# Design review: a minibinder against a Streptomyces ArsR-family regulator

Target, an ArsR-family DNA-binding transcriptional regulator from Streptomyces: MNVATTPVLVVPSVFGGPHLLVKHEPGFAAVVQYPLLPESDDQPGYATVHRRLEVLRDPGRQRIARAIAREPLTPSELATRSGMSLPQVSRHLARLREAGLVTVERDGRRAYYQLHLERVRRLGDDLLTALFH

Starting binder, 94 residues: DDIDYIDYNFAERIDNLIKKNDEGEDVSIDLFALLYDASQIVFDKEFKEKFAELSILYENVEDMPEEEYKEFKKQMIELYREFKELIIKAIENQ

In silico complex, binder last:
Amino acid sequence: MNVATTPVLVVPSVFGGPHLLVKHEPGFAAVVQYPLLPESDDQPGYATVHRRLEVLRDPGRQRIARAIAREPLTPSELATRSGMSLPQVSRHLARLREAGLVTVERDGRRAYYQLHLERVRRLGDDLLTALFH
Amino acid sequence: DDIDYIDYNFAERIDNLIKKNDEGEDVSIDLFALLYDASQIVFDKEFKEKFAELSILYENVEDMPEEEYKEFKKQMIELYREFKELIIKAIENQ
């Protein structure tokens, strides 16, 4: 079995969102696209809403969100309940946290995650507001 | 296919991670998640091997003795720097 070294193609984007895109192109294993114009805080509308919707679309993250909707849980507790590995749970929690959909309370090495109920509740209204701009 | 389209947003994630770390927050989970995603798109053999070793250690991160935890974080930061250098080199060669 040969493991070929394949270059990563990085493509700058002026019109892309705040996302680093990975694409498959012929002759390349992946294409990484990065934003040249980061989103600003004075326009927290569509990009933020889109990120929150996309993050919540994943079935694994939905299971995590349901588990932490009413009680804070650690990544290890979530891994046990969901059957996912700790690395996989941690990846999902990081995505939820980056979207602002969870709160975290720390006790030493343990991090207790809970769903940010207000932001989830407002998501429909935030979407409508973003669509009218 | 795990890498057909993935929203990684590494630039913003790096900035947020640095800001939270400067504020004294423990960013170990966030940093590990970033390195996890990086490992999906980086084909450098040494990088992948180092991440695989960190991933094994990470399974016990919540119960890791304090001295091991400090070394673990140091190793994550070193691998993060390698990833950043790979991105910078890729940008400079565009």
């Amino acid at each position: 079995m040969n493991v070929a070294t394949t270059p990563v193609l990085v493509v700058p984007s002026v019109f892309g969102g705040p996302h680093l895109l990975v694409k498959h192109e012929p002759g390349f294993a992946a294409v990484v696209q990065y934003p040249l114009l980061p989103e600003s805080d004075d326009q927290p509308g569509y990009a933020t809403v889109h990120r929150r919707l996309e993050v919540l679309r994943d079935p694994g993250r939905q299971r995590i969100a349901r588990a932490i909707a009413r009680e804070p849980l650690t990544p290890s507790e979530l891994a046990t309940r969901s059957g996912m590995s700790l690395p996989q749970v941690s990846r999902h929690l990081a995505r939820l946290r980056e979207a602002g959909l969870v709160t975290v309370e720390r006790d030493g090495r343990r991090a207790y995650y809970q769903l940010h109920l207000e932001r989830v509740r407002r998501l429909g209204d935030d979407l409508l507001t973003a669509l009218f701009h | 296919d795990d890498i057909d389209y993935i929203d990684y947003n590494f630039a913003e994630r790096i900035d947020n991670l640095i800001k939270k770390n400067d504020e004294g927050e423990d960013v170990s989970i966030d940093l590990f998640a970033l390195l996890y995603d990086a490992s999906q798109i980086v084909f450098d053999k040494e990088f992948k091997e180092k991440f695989a070793e960190l991933s094994i250690l990470y399974e016990n991160v919540e119960d890791m003795p304090e001295e091991e935890y400090k070394e673990f974080k140091k190793q994550m930061i070193e691998l993060y720097r390698e990833f950043k250098e790979l991105i910078i080199k890729a940008i400079e060669n565009q």

The target site was largely helical and rich in arginine. Its Leu86, Pro87 and Ser90 formed an uncharged patch, with Arg91, Arg95, Arg97 and Glu98 further along the helix, and Arg106, Arg109 and Arg110 in the strands and loop beyond. The binder met the patch with aromatic residues from helices 2 and 3, and the arginines mostly with acidic side chains. All structures and changes in binding described here were computed, not measured.

## Trial 1: Tyr5→Trp, Asp7→Tyr, Glu62→Tyr, Asp63→Met

Tyr5→Trp, Asp7→Tyr, Glu62→Tyr and Asp63→Met gave a large predicted loss against the starting design. Binder positions 5 and 7 had only grazed the target, but loop residues Glu62 and Asp63 had formed salt bridges with target Arg110, and Glu62 had hydrogen-bonded to target Ser76. The variant could not be placed reliably, so the lost acids were a plausible but unproven cause.

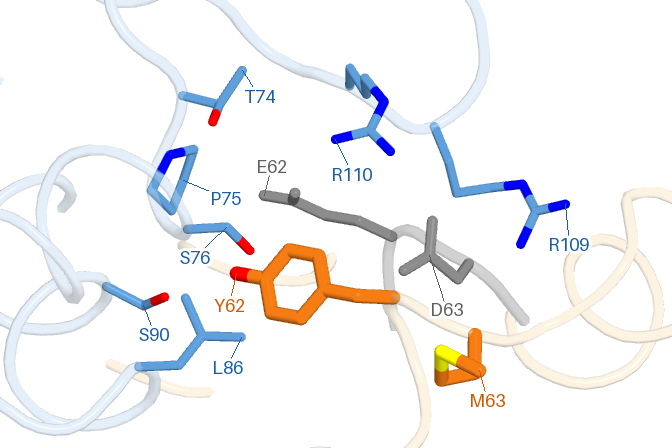
Glu62→Tyr and Asp63→Met on the earlier pose near target Ser76 and Arg110, with old side chains gray, new ones orange and target residues blue. In every panel, a dashed line is a polar contact in that particular model; the text counts only contacts that most of the models share.

## Trial 2: Ile29→Leu, Gln40→Glu

The calculation favored Ile29→Leu with Gln40→Glu, and both helix 2 changes entered the running best. Ile29 had made only glancing contact, whereas Leu29, in a shifted pose, packed against target Pro75, Ser90, Leu93, Ala94 and Tyr113. Glu40 formed a salt bridge with target Arg91, where the neutral Gln40 had lacked a steady partner. Better shape, added charge or both could have contributed.

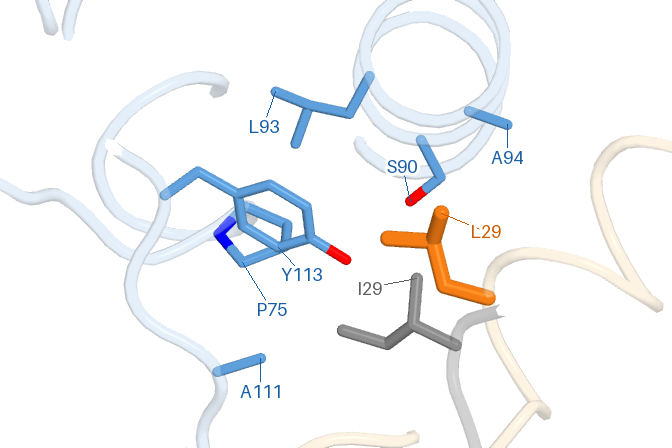
Ile29→Leu among target Pro75, Ser90, Leu93, Ala94 and Tyr113.

## Trial 3: Leu29→Glu, Asp30→Ser

The predicted effect of Leu29→Glu and Asp30→Ser was negative, leaving the running best unchanged. Binder Glu29 hydrogen-bonded to target Ser90 and Tyr113 and paired with target Arg97, but surrendered most of the leucine's packing. Binder Ser30 offered that arginine a hydrogen bond instead of a salt bridge, and binder Glu25 lost its own bridge to it. The new polar contacts apparently did not repay these losses.

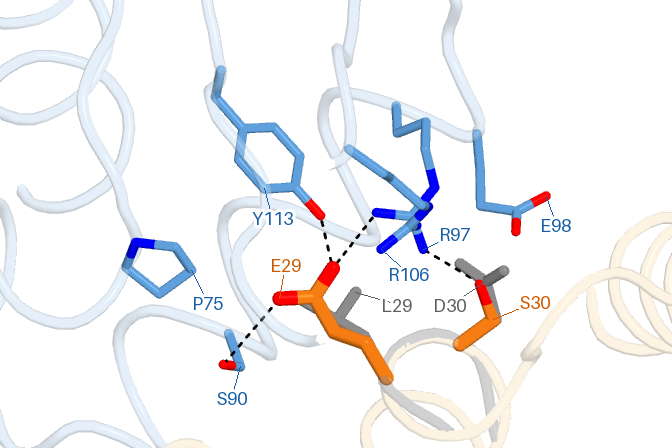
Leu29→Glu and Asp30→Ser near target Ser90, Arg97 and Tyr113, with the old binder overlaid on the new pose.

## Trial 4: Asp15→Asn, Asp26→Gly, Phe32→Gln, Tyr69→Phe

Together, Asp15→Asn, Asp26→Gly, Phe32→Gln and Tyr69→Phe were strongly disfavored by the calculation and were dropped. In the binder, Asp15 had lacked steady contact, the Asp26 backbone had hydrogen-bonded to target Arg106, and Phe32 and Tyr69 had rested against target Pro87 and Arg109, respectively. No dependable pose emerged. Glycine may have loosened the loop, or glutamine may have covered the nonpolar proline poorly.

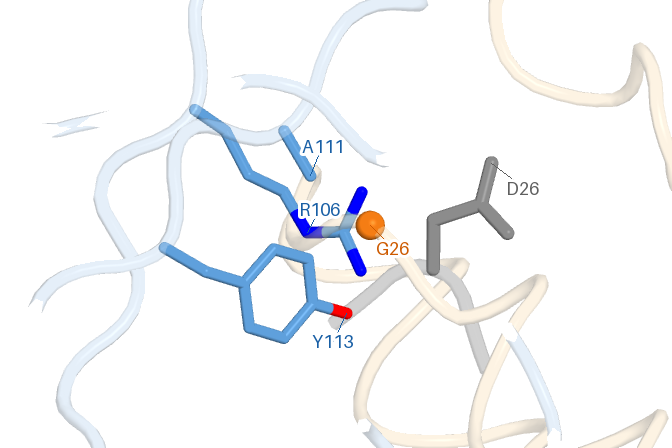
Asp26→Gly on the earlier pose, near target Arg106, Ala111 and Tyr113.

## Trial 5: Tyr8→Glu, Tyr36→Phe, Phe51→Tyr, Tyr58→Trp

Tyr8→Glu, Tyr36→Phe, Phe51→Tyr and Tyr58→Trp produced a predicted gain, and all were carried forward. Binder Phe36 retained packing against target Pro87 and Arg91 and added target Gln88. Binder Trp58 preserved the tyrosine's contacts with target Leu86, Pro87 and Ser90, including the hydrogen bond to the serine. Binder positions 8 and 51 had no steady contact before or after.

The pose also moved, bringing binder Asp2 into salt bridges with target Arg61 and Arg95. No single change could be credited.

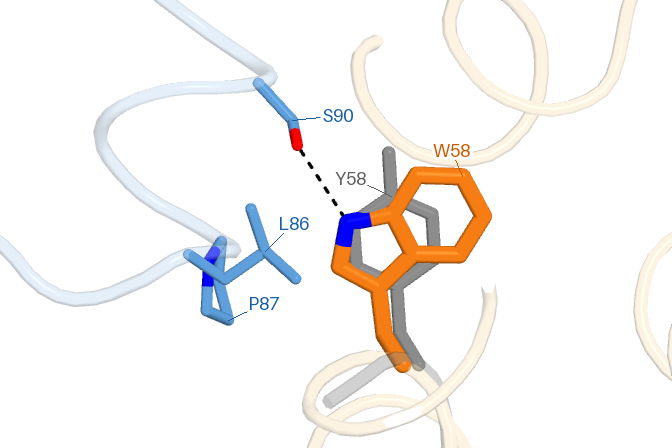
Tyr58→Trp beside target Leu86, Pro87 and Ser90.

## Trial 6: Arg13→Trp, Glu40→Thr

With Arg13→Trp and Glu40→Thr, the design was expected to be a much weaker binder than the running best. Salt bridges from binder Arg13 to target Glu98 and from binder Glu40 to target Arg91 disappeared. The binder shifted, with its Trp13 against target Leu20 and its Thr40 grazing target Val22. The two charge pairs may have helped hold it at the original site.

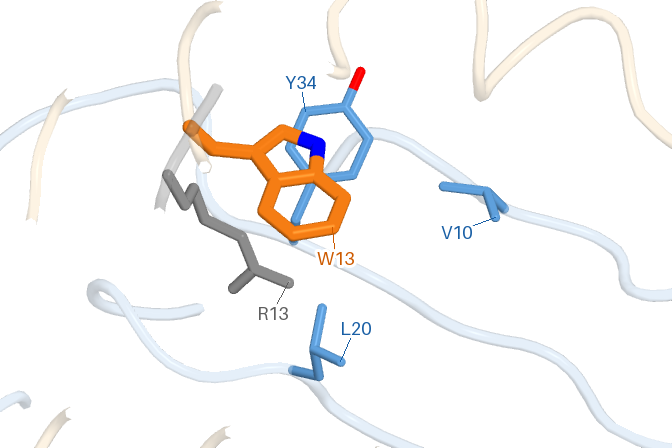
Arg13→Trp near target Val10, Leu20 and Tyr34, with the old binder overlaid on the new pose.

## Trial 7: Asp30→His, Glu40→Asp, Glu59→Pro, Glu62→His

Asp30→His, Glu40→Asp, Glu59→Pro and Glu62→His brought a large predicted loss and were discarded. Binder Asp30, Glu40 and Glu62 had paired with target Arg97, Arg91 and Arg110, respectively, while binder Glu59 had made only light contact. Two of those paired acids were removed and one shortened, and proline could have distorted helix 3. Without a trustworthy pose, these explanations remained tentative.

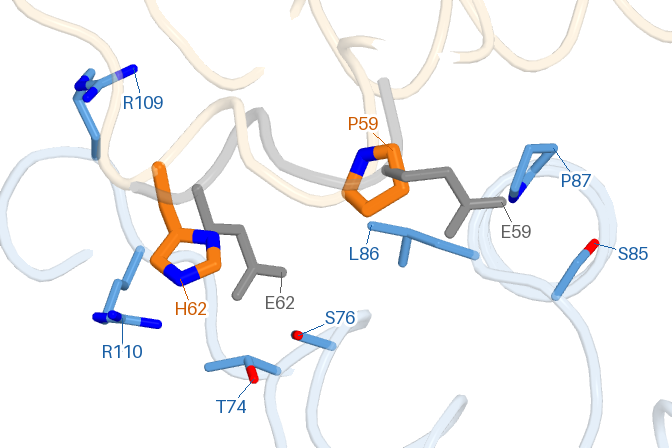
Glu62→His and Glu59→Pro on the earlier pose, near target Ser76, Leu86 and Arg110.

## Trial 8: Asp2→Glu, Leu29→Met, Met64→Asn, Tyr69→Phe

For Asp2→Glu, Leu29→Met, Met64→Asn and Tyr69→Phe, the predicted effect was strongly negative, and none was kept. Binder Asp2 had bridged target Arg61 and Arg95, and binder Leu29 had packed against target Ser90, Ala94 and Tyr113. The binder's Met64 backbone and Tyr69 had both engaged target Arg109. The variant had no reliable placement, and the old contacts did not explain why mostly conservative changes cost so much.

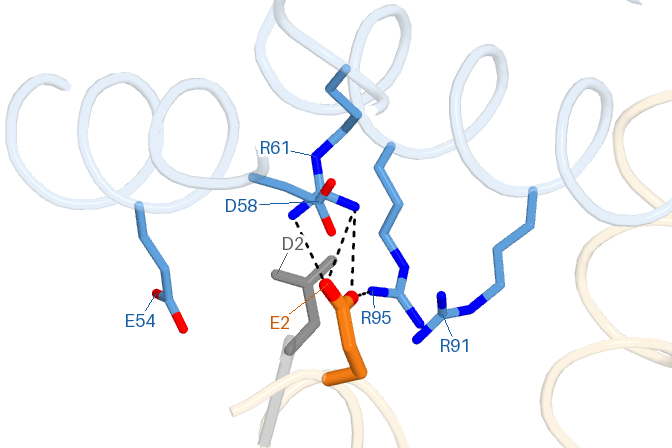
Asp2→Glu near target Asp58, Arg61 and Arg95.

## Trial 9: Asp1→His, Trp58→Leu

Asp1→His with Trp58→Leu was disfavored by the calculation, so the running best stood. Binder His1 removed a like-charge approach to target Asp58. Binder Leu58 still packed against target Leu86 and Pro87, but its side chain could not hydrogen-bond to target Ser90. The pose shifted and binder Asp2 lost its salt bridges, losses that probably outweighed any relief from repulsion.

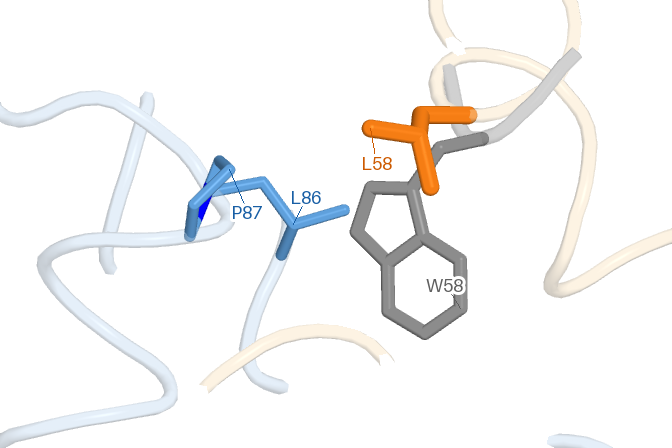
Trp58→Leu beside target Leu86 and Pro87, with the old binder overlaid on the new pose.

## Trial 10: Pro65→Ser, Glu78→Asp

Pro65→Ser and Glu78→Asp led to a predicted loss and were not retained. Binder position 65 brushed target Arg109 with either side chain, and binder position 78 had no steady contact. However, neighboring binder Met64 lost its backbone hydrogen bond to that arginine, suggesting that proline's rigidity had helped position the loop.

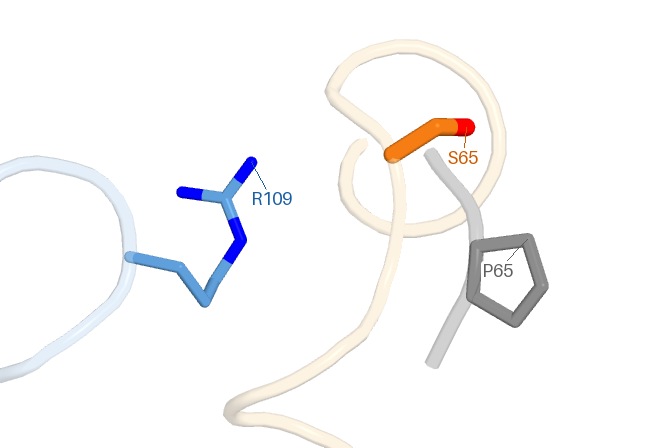
Pro65→Ser beside target Arg109.

## Trial 11: Asp2→Ser, Phe32→Asn, Trp58→Gln, Glu66→Gln

The variant carrying Asp2→Ser, Phe32→Asn, Trp58→Gln and Glu66→Gln was expected to be a far weaker binder and was set aside. It removed the binder's Asp2 charge from target Arg61 and Arg95, and its Phe32 and Trp58 rings from the patch around target Pro87. Binder Glu66 had only skimmed target Arg109. No convincing pose was found, but small polar side chains were probably poor substitutes for the rings.

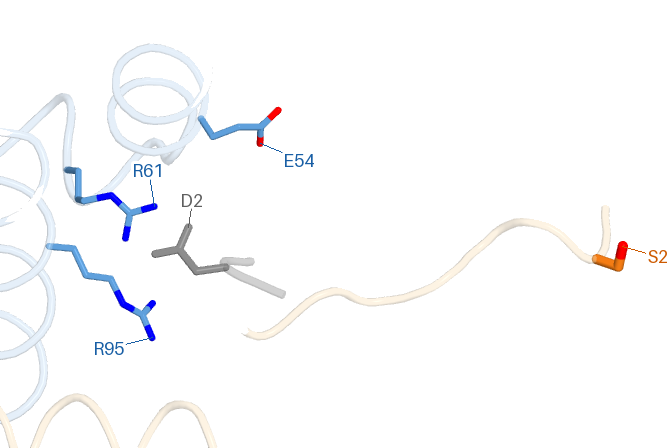
Asp2→Ser on the earlier pose, near target Glu54, Arg61 and Arg95.

## Trial 12: Glu59→Leu, Tyr69→Lys

Glu59→Leu and Tyr69→Lys gave a large predicted loss relative to the running best. Binder Glu59 had lightly touched target Ser85, Leu86 and Pro87, while Tyr69, on binder helix 4, had lain against target Arg109. Lysine may have repelled that arginine, although the variant's placement was uncertain and neither change was tested alone.

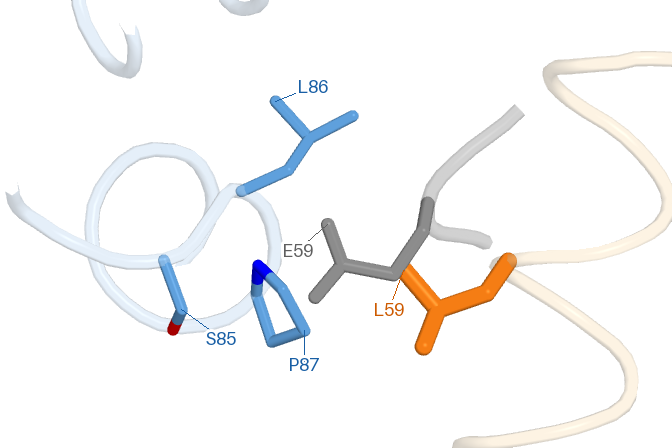
Glu59→Leu on the earlier pose, near target Ser85, Leu86 and Pro87.

## Trial 13: Asp37→Ser, Val61→Ala

The predicted effect of Asp37→Ser and Val61→Ala was positive, making this the running best. Binder position 37 exchanged salt bridges with target Arg91 and Arg95 for a hydrogen bond to Arg91, and binder position 61 lost its backbone hydrogen bond to target Arg109.

Those local contacts did not explain the gain, but the binder's N-terminal loop may have compensated. Its Asp2 gained a hydrogen bond to target His92, its Asp4 a salt bridge with target Arg95, and its Tyr5 packing against target Arg91.

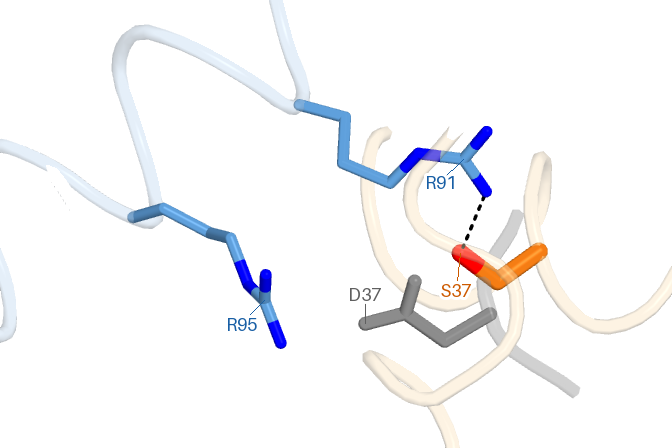
Asp37→Ser beside target Arg91 and Arg95.

## Trial 14: Asn60→Lys, Pro65→Ser

Asn60→Lys plus Pro65→Ser was disfavored by the calculation and was dropped. Binder position 60 remained without a steady partner, and position 65 still grazed target Arg109. Binder Met64 again lost its backbone hydrogen bond to that arginine, and binder Glu62 lost its bond to the target Ser76 backbone. The repeat of trial 10's pattern supported a loop-shaping role for Pro65 without isolating it.

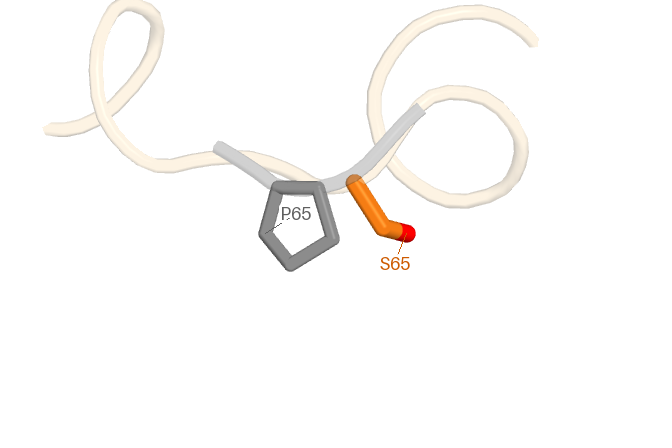
Pro65→Ser, with no target residue near enough to be drawn.

## Trial 15: Arg13→Lys, Glu59→Val, Glu62→Val, Glu66→Arg

Arg13→Lys, Glu59→Val, Glu62→Val and Glu66→Arg had a strongly negative predicted effect and were rejected. Binder Arg13 had paired with target Glu98, and binder Glu59 had packed against target Leu86. Valine could not reproduce binder Glu62's side-chain hydrogen bonding around target Thr74 and Ser76, while binder Arg66 reversed a charge previously paired with target Arg109. Either could have mattered, but no reliable pose was available.

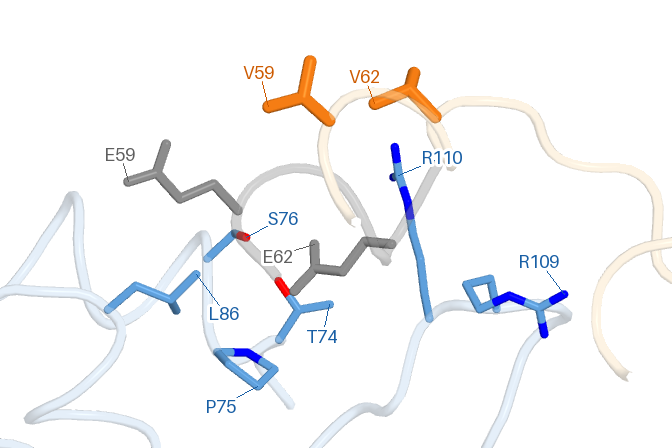
Glu62→Val and Glu59→Val on the earlier pose, near target Thr74, Ser76, Leu86 and Arg110.

## Trial 16: Arg13→Ala, Asp30→Tyr

Arg13→Ala and Asp30→Tyr resulted in a large predicted loss, and the running best stayed. Binder Arg13 and Asp30 had formed salt bridges with the adjacent target residues Glu98 and Arg97, respectively. The variant could not be positioned with confidence. Losing both pairs probably cost more than was saved by ending the aspartate's repulsion from target Glu98.

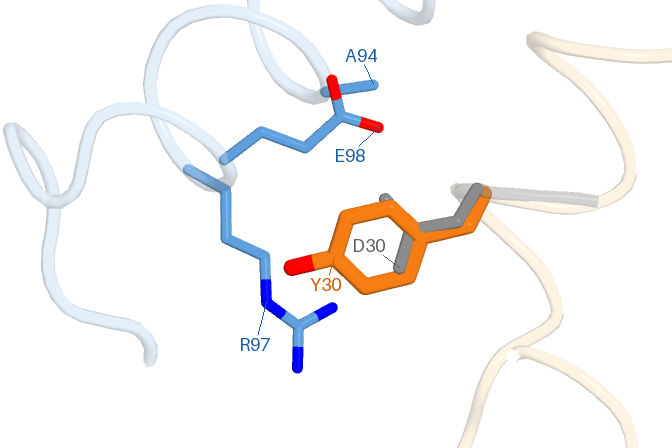
Asp30→Tyr on the earlier pose, near target Ala94, Arg97 and Glu98.

## The resulting design

The best design overall came from trial 13: DDIDYIDENFAERIDNLIKKNDEGEDVSLDLFALLFSASEIVFDKEFKEKYAELSILWENAEDMPEEEYKEFKKQMIELYREFKELIIKAIENQ

It carried Tyr8→Glu, Ile29→Leu, Tyr36→Phe, Asp37→Ser, Gln40→Glu, Phe51→Tyr, Tyr58→Trp and Val61→Ala. Its interface was modelled with confidence, and it was expected to be a much stronger binder than the start.

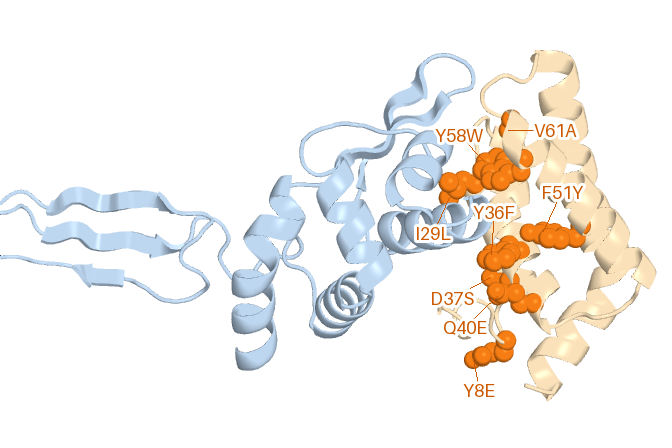
The whole final complex, with the target pale blue, the binder pale orange and side chains differing from the start as orange spheres.

## What this target wants from a binder

The predictions favored a largely nonpolar center. Binder Leu29 lay against target Ala94 and Tyr113, and rings at binder positions 32 and 36 covered target Pro87. Binder position 58 suited an aromatic side chain able to hydrogen-bond to target Ser90.

Around that center, they favored acids at binder positions 2, 30, 40, 63 and 66 facing target arginines, binder Glu62 beside target Ser76, and binder Arg13 opposite target Glu98. Binder Pro65 and Tyr69 appeared worth preserving near target Arg109. Not every salt bridge was needed, since serine served at binder position 37.

The calculation disfavored designs that made the center polar, stripped several charge pairs, replaced the loop proline or put positive charge near target Arg109. Because every trial combined changes, these preferences at individual positions remained inferences.